Biochemist: The target is a MarR family transcriptional regulator from Alphaproteobacteria. Its site mixes lysines and arginines with leucines, prolines and small polar groups, so a binder has to accommodate charge, nonpolar surface and hydrogen bonding side by side. We start from an 82-residue minibinder.

Target: MTQPTDKQLATLGAAFNTFTRRYKLADALGPEKPLNELDKQALFYVAEHPECGPSDIARFLAVPHTTISSATDRLAKRGLLKRTRPEEDRRAVALDLSDEGRRRVEGFLAAYRELHLRMLQPLSTAERDAFVGMITKIVYDEG

Starting binder: GKEELKEKIKEAYDKAEKAFERLIKRLEKEGKEDSETYKKAKQQLKWLREDYQEFQEEEFDEGDGEQFLDEFNDYYEVAKAL

Here is the predicted structure of the unmutated complex.
Amino acid sequence: MTQPTDKQLATLGAAFNTFTRRYKLADALGPEKPLNELDKQALFYVAEHPECGPSDIARFLAVPHTTISSATDRLAKRGLLKRTRPEEDRRAVALDLSDEGRRRVEGFLAAYRELHLRMLQPLSTAERDAFVGMITKIVYDEG
Amino acid sequence: GKEELKEKIKEAYDKAEKAFERLIKRLEKEGKEDSETYKKAKQQLKWLREDYQEFQEEEFDEGDGEQFLDEFNDYYEVAKAL
């Protein structure tokens, strides 16, 4: 059984660093004031999990609850989140996107679509199929 | 610790601010005040200064501090890209 080569591992690391920088630049060069990465990830989590609690976000992102409290406060102050209290447990806090929060998430996704189009442009159709297949295998492998 | 992180954040901020100031001055000398690059650079510098003021005025934990550091490094990368 052979291991990946040091060259392969280094190439992968450099490529991921380059992609990360490109995503960050796409965010920063957009028309809206940028969100830091923590705040953006919290916003995306709420988009995918309506009525979630702050503890759910902290667990998912593996960060302290106080750090999430700060992030959700900033997002709420910017008008991107709203807080509600469920009638069955008024001591709980449920988080949802505001209308502006939804618009902001849609903007991120549109910018990422454009980035993905540019990333795939130099590949042939066969190469695109292979690339997407390999990435899917890597990201969703259960082991 | 926390004081070392604050120093790194200030250094990252200063580096980004200087990069934008140099870019803006160069574009002004070239007569490009109407360019999209100039408008974006001015907008980015304004946001950068607002974010640093927010950092200075608010209590933060180490998790928040690392996010500010990453944010100011990102501003520098934007300046280099423009």

Structural biologist: All the structures and binding effects here are predicted by computation, and none is measured. Each mutant carries substitutions in the binder and is compared with the running best, initially the starting design.

Biochemist: Should Glu77 to Asp be considered a gain-of-binding mutant?

Structural biologist: No, it is predicted to be neutral. This helix 3 glutamate only grazes target Arg21 and Leu25, and the shorter aspartate grazes Arg21 alone. Binder Glu54 gains a salt bridge to target Arg78, but the starting design stays.

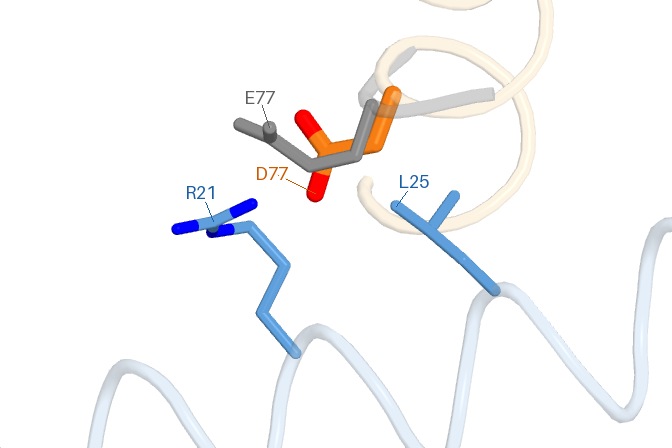
Glu77 to Asp, with the old side chain gray, the new one orange, and target Arg21 and Leu25 blue. The close-ups each come from a single predicted structure, whose polar contacts are dashed; the text goes by what most predictions agree on, which may be fewer bonds.

Biochemist: Is Asp64 to His with Leu82 to Met a downgrade?

Structural biologist: No, the prediction is a lateral move. In helix 3, Asp64 hydrogen-bonds to target Ser70 and forms a salt bridge with target Arg74, whereas histidine hydrogen-bonds to that arginine and rests against it. Met82, like leucine, contacts target Leu29, and binder Glu58 gains a bridge to target Arg74. Neither substitution is kept.

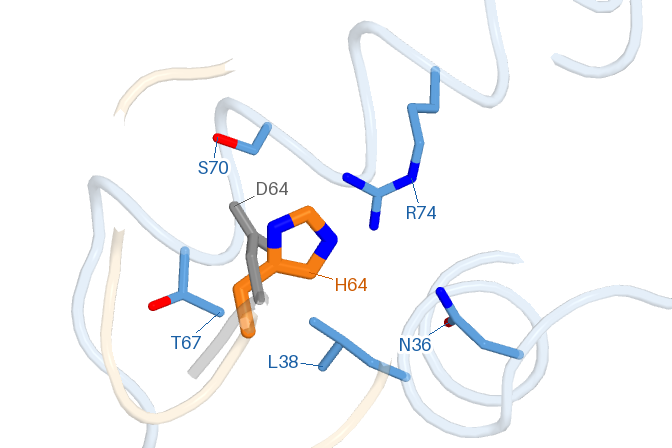
Asp64 to His near target Thr67, Ser70 and Arg74.

Biochemist: Should I expect Trp47 to Arg to leave binding intact, or change it?

Structural biologist: Expect a change, much for the worse. Trp47, in helix 2, lies against the target loop of Glu32, Lys33 and Pro34. The mutant cannot be placed reliably, so its contacts are unknown, but the loop probably needs the broad ring.

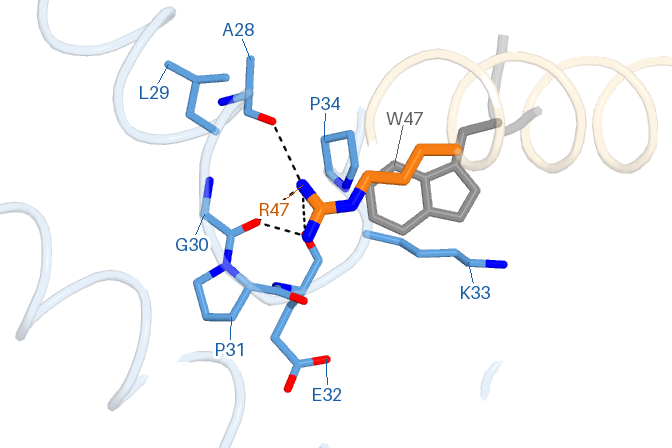
Trp47 to Arg beside target Glu32, Lys33 and Pro34.

Biochemist: Does Glu54 to Tyr with Val78 to Tyr strengthen or weaken the complex?

Structural biologist: It weakens the modelled complex. Glu54 in helix 2 skims target Arg74, and Val78 in helix 3 skims target Leu25, Ala28 and Leu29. The rings may be too bulky, but there is no trustworthy arrangement for the mutant, and neither can be blamed alone.

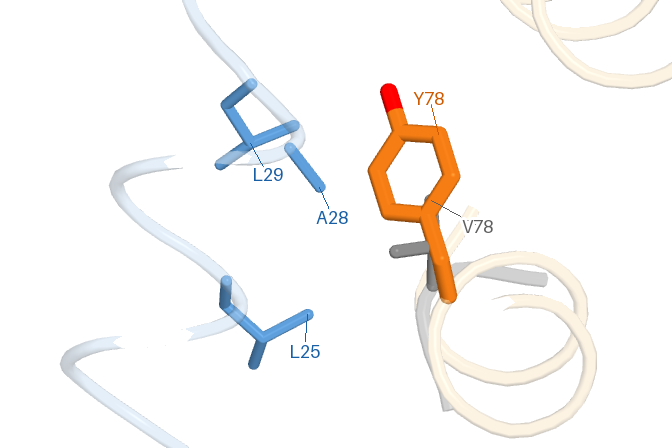
Val78 to Tyr near target Leu25, Ala28 and Leu29.

Biochemist: Does Gln67 to Gly gain binding?

Structural biologist: No, predicted binding is about the same. The helix 3 glutamine leans on target Leu38 and hydrogen-bonds to its backbone, while glycine only brushes target Asn36. The glutamine's contacts appear dispensable, though the running best is unchanged.

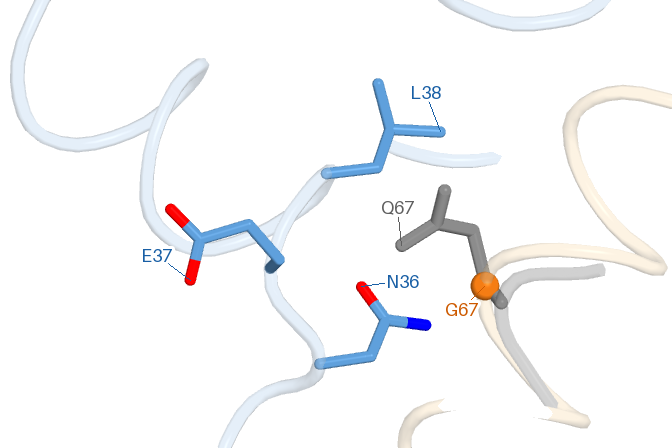
Gln67 to Gly beside target Asn36, Glu37 and Leu38.

Biochemist: Would Asp61 to Tyr be a step down?

Structural biologist: No, a sideways step in the prediction. This loop residue gives up hydrogen bonds to target Thr66 and Thr67 for faint contact with target Ser70. A new salt bridge from binder Glu58 to target Lys77 may compensate.

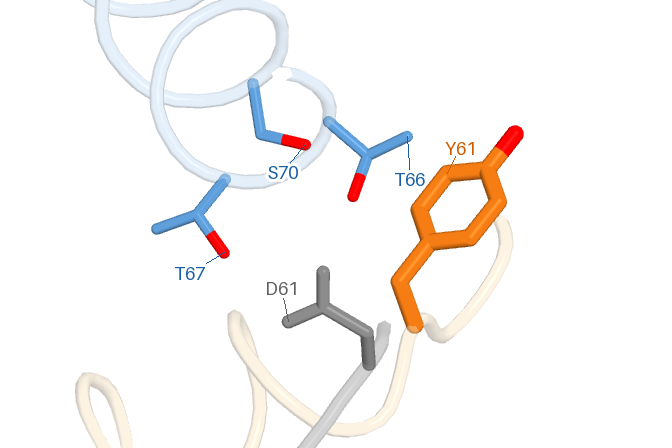
Asp61 to Tyr near target Thr66, Thr67 and Ser70.

Biochemist: Does Leu82 to Val leave binding intact?

Structural biologist: Yes, it is expected to. The shortened terminal residue nearly loses touch with target Leu29. Meanwhile, binder Glu54 pairs with target Arg78, and binder Asp61 settles against target Thr67 and bonds to its backbone, with no net advantage.

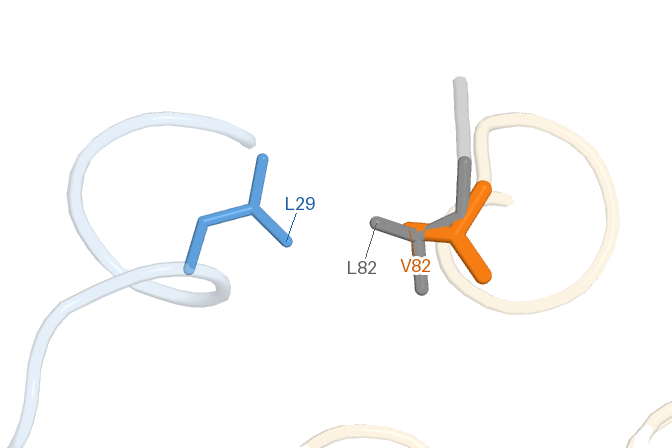
Leu82 to Val beside target Leu29.

Biochemist: Does Tyr75 to Phe strengthen or weaken the complex?

Structural biologist: Neither, as modelled. This helix 3 tyrosine scarcely reaches target Pro34, and phenylalanine has no persistent contact, so the hydroxyl seems to add little here. The starting design is still the running best.

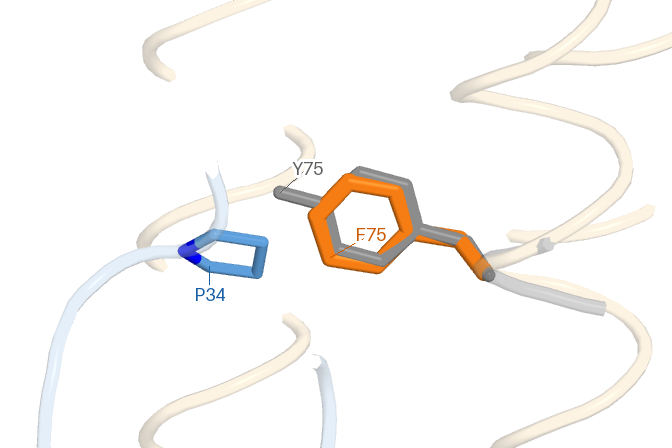
Tyr75 to Phe near target Pro34.

Biochemist: Should Glu71 to Met count as a gain of binding?

Structural biologist: Yes, it gains predicted binding and becomes the running best. The helix 3 glutamate hardly meets target Asn36, whereas methionine packs against it, plausibly because an uncharged chain is easier to bury. Binder Asp51 also gains a salt bridge to target Arg78, while target Arg74 gains packing from binder Glu54 and a bridge from binder Glu58.

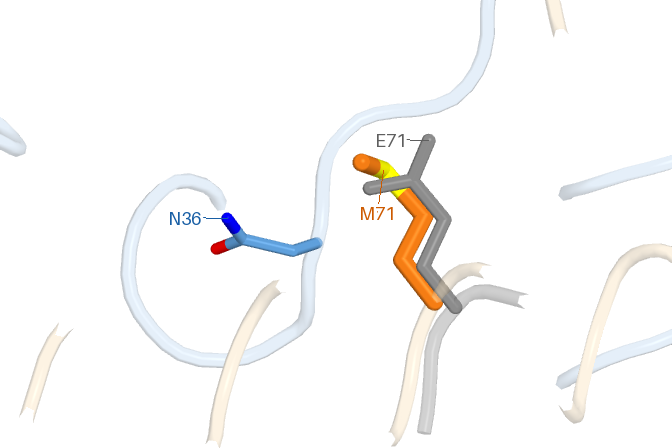
Glu71 to Met beside target Asn36.

Biochemist: With Met71 in place, is Gln44 to Lys a downgrade?

Structural biologist: No, a predicted lateral move, and it is not kept. In helix 2, lysine preserves glutamine's hydrogen bond to the backbone of target Ala28, adds one to that of Gly30 and lies along target Leu29. Binder Glu58, Asp61 and Val78 gain packing too, so extra contacts need not mean a better design.

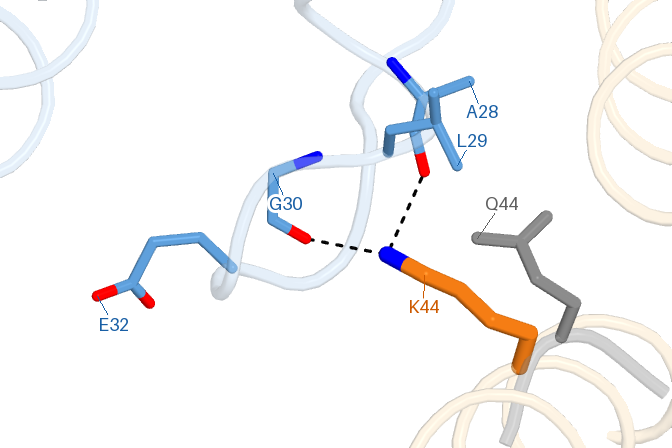
Gln44 to Lys near target Ala28, Leu29 and Gly30.

Biochemist: Should I expect Glu50 to Asp with Asp64 to Glu to change binding?

Structural biologist: Yes, for the worse in the prediction. Shortening residue 50 in helix 2 breaks its salt bridge to target Lys33. Glu64 keeps the bridge to target Arg74 and adds a hydrogen bond to target Ser70, but binder Asp51, Glu54 and Asp61 lose contacts with target Arg78, Arg74 and Thr66, respectively. Charge is conserved, so reach probably matters at one or both positions.

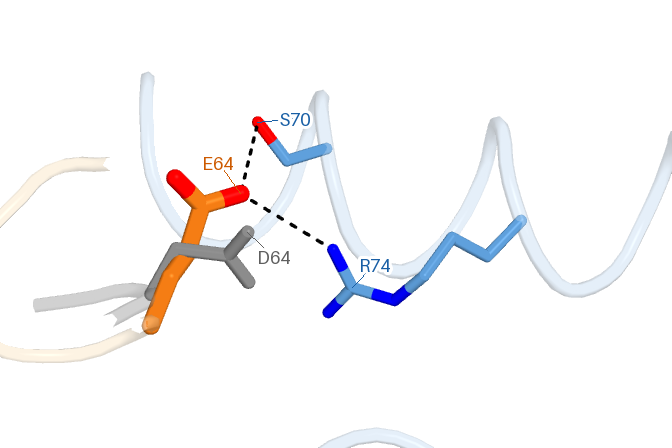
Asp64 to Glu beside target Ser70 and Arg74.

Biochemist: Is the complex stronger or weaker with Gln44 to Trp?

Structural biologist: Neither, by computation, so glutamine stays. Tryptophan trades the backbone hydrogen bond for packing against target Ala28 and Pro34. Binder Asp61 gains packing with target Thr67, while binder Leu82 loses it with target Leu29.

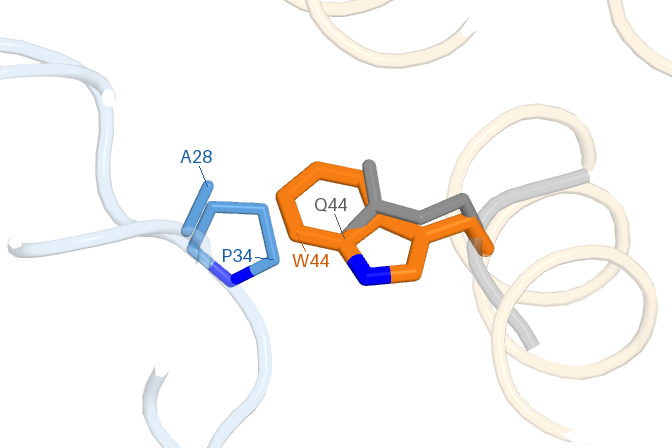
Gln44 to Trp near target Ala28 and Pro34.

Biochemist: Is Glu50 to His with Glu77 to Asp a gain-of-binding mutant?

Structural biologist: No, the predicted loss is large. Histidine forfeits the salt bridge to target Lys33, and binder Glu54 no longer rests on target Arg74. Either acid at binder position 77 pairs with target Arg21 in this background. Asp77 was neutral in the starting design, so suspicion falls on His50, though it is not tested alone.

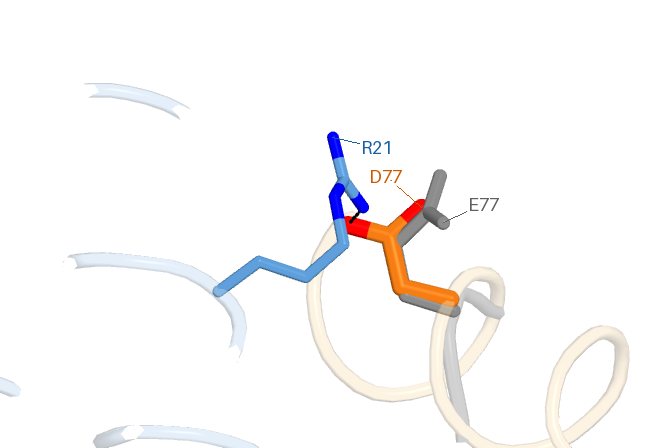
Glu77 to Asp beside target Arg21.

Biochemist: Should Asp64 to Asn be considered a downgrade?

Structural biologist: No, a predicted upgrade, and it is carried forward. The salt bridge to target Arg74 gives way to hydrogen bonds with target Ser70, Arg74 and the Thr67 backbone, plus packing on that threonine. A compact amide both donates and accepts hydrogen bonds, which may suit this patch. Binder Glu58 and Asp61 also gain packing against target Arg74 and Thr67, respectively.

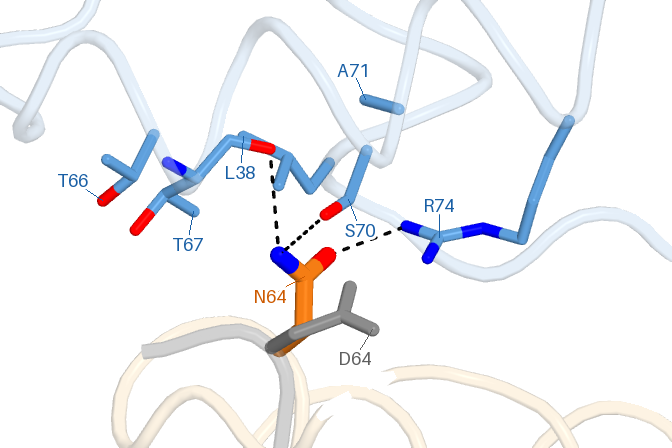
Asp64 to Asn near target Thr67, Ser70 and Arg74.

Biochemist: Will Gly63 to Lys with Gln67 to Ala leave binding intact, or change it?

Structural biologist: It changes predicted binding for the better, and both join the running best. In helix 3, Gly63 barely reaches target Thr67, while lysine lies against it and target Val63. Ala67 retains packing with target Asn36 but lets go of target Leu38. Binder Asp61 loses its bond to target Thr66, and binder Asn64 and Leu82 lose some packing. Both new residues favor helices, which may help, but their contributions cannot be separated.

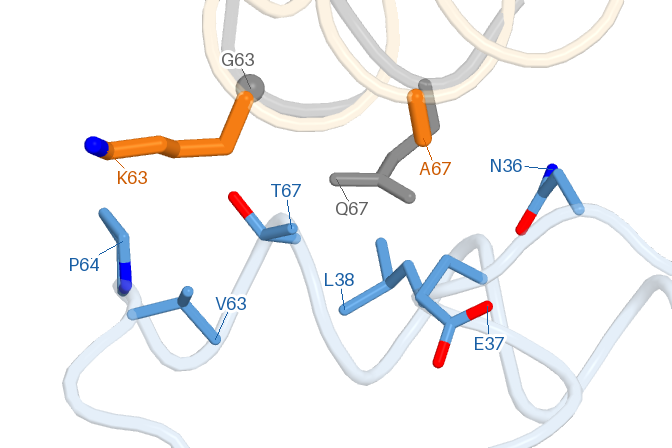
Gly63 to Lys and Gln67 to Ala, with target Asn36, Leu38, Val63 and Thr67.

Biochemist: Does Lys63 to Phe with Asn64 to Asp strengthen or weaken the complex?

Structural biologist: It is predicted to weaken it. Phenylalanine keeps lysine's packing and adds target Pro64, but aspartate replaces the amide's hydrogen bonds with just a salt bridge to target Arg74. Undoing the earlier gain is a likely cause, although the ring may contribute.

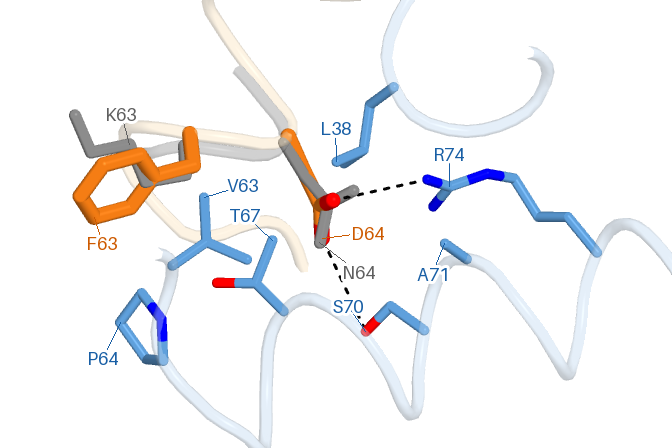
Lys63 to Phe and Asn64 to Asp, with target Val63, Pro64, Thr67 and Arg74.

Biochemist: Does Glu58 to Asp with Asp74 to Glu gain binding?

Structural biologist: No, computed binding falls. Loop residue 58 keeps its bridge to target Arg74, but the longer Glu74 in binder helix 3 loses both packing and a salt bridge with target Lys24. Binder Asn64 also loses its bond to target Ser70. Again, the two acids seem not to be freely interchangeable.

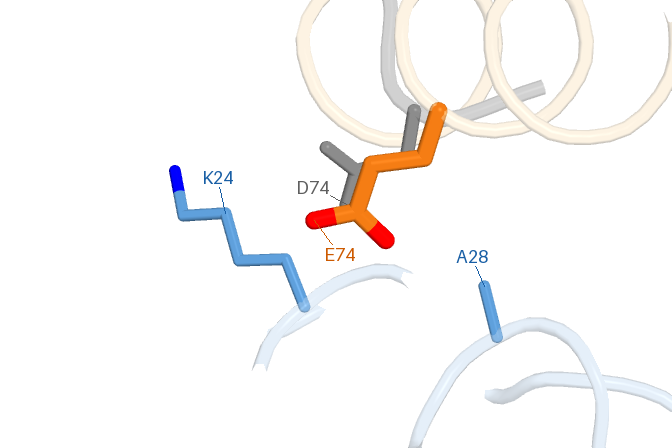
Asp74 to Glu near target Lys24 and Ala28.

Biochemist: Is Lys40 to Phe with Trp47 to Asp a downgrade?

Structural biologist: Yes, a severe one in the prediction. Phe40 in helix 2 packs against target Leu29, which lysine only brushes. However, Asp47 holds only target Lys33, abandoning Glu32 and Pro34 on that loop, and binder Gln44 loses its bond to target Ala28. This fits the earlier sign that the tryptophan matters, without isolating it.

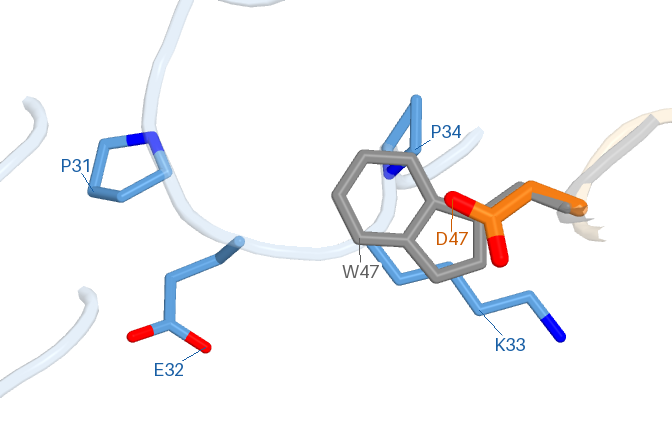
Trp47 to Asp beside target Glu32, Lys33 and Pro34.

Biochemist: Should I expect Ala12 to Glu to change binding?

Structural biologist: No, expect it to stay intact. Neither side chain at this helix 1 position makes lasting contact with the target. Binder Val78 gains packing with target Ala28, for no evident reason, and alanine stays.

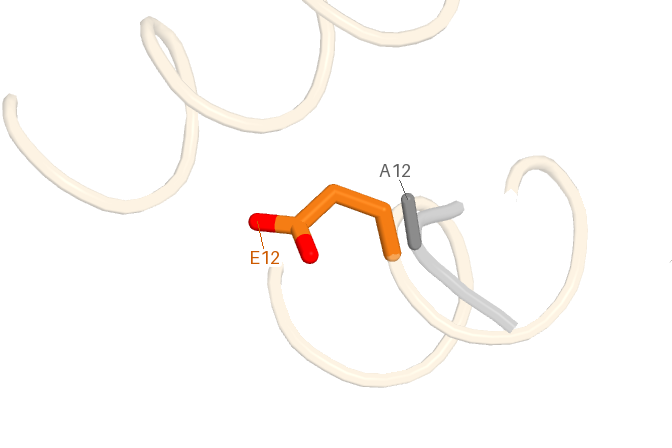
Ala12 to Glu, with no target residue close enough to draw.

Biochemist: Which design is best overall?

Structural biologist: The one combining Gly63 to Lys, Asp64 to Asn, Gln67 to Ala and Glu71 to Met. It is predicted to bind far better than the start, with a confidently modelled interface.

Final binder: GKEELKEKIKEAYDKAEKAFERLIKRLEKEGKEDSETYKKAKQQLKWLREDYQEFQEEEFDEKNGEAFLDMFNDYYEVAKAL

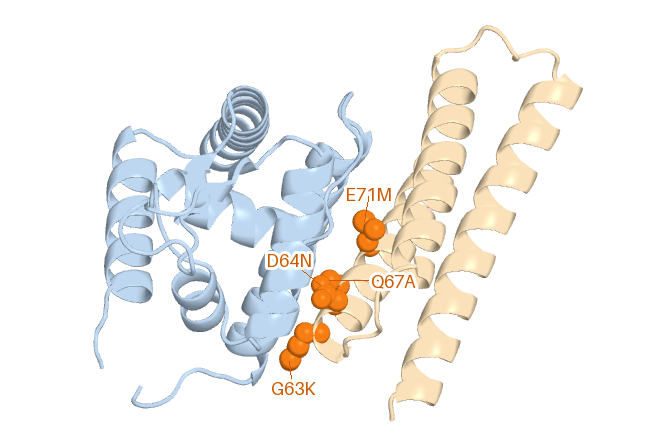
The final complex, with the target pale blue, the binder pale orange and the substituted side chains as orange spheres.

Biochemist: So what does this target want from a binder?

Structural biologist: The predictions favor a broad ring, Trp47, against the target loop around Lys33, and acids of suitable reach facing the basic residues. Binder Glu50 and Asp51 meet target Lys33, with Asp51 also reaching target Arg78. Binder Glu58 meets target Arg74, and binder Asp70 and Asp74 meet target Lys24.

Along helix 3, they favor uncharged Met71 against target Asn36 and an amide, Asn64, among target Thr67, Ser70 and Arg74, together with the long Lys63 and small Ala67 as a pair. Binder positions 12, 44, 61, 75 and 82 tolerate the replacements tried without benefiting. The predictions argue against a charged residue in place of Trp47. Less certainly, because the evidence comes from paired substitutions, they also disfavor replacing binder Glu50, lengthening binder Asp74, or putting tyrosines at both 54 and 78.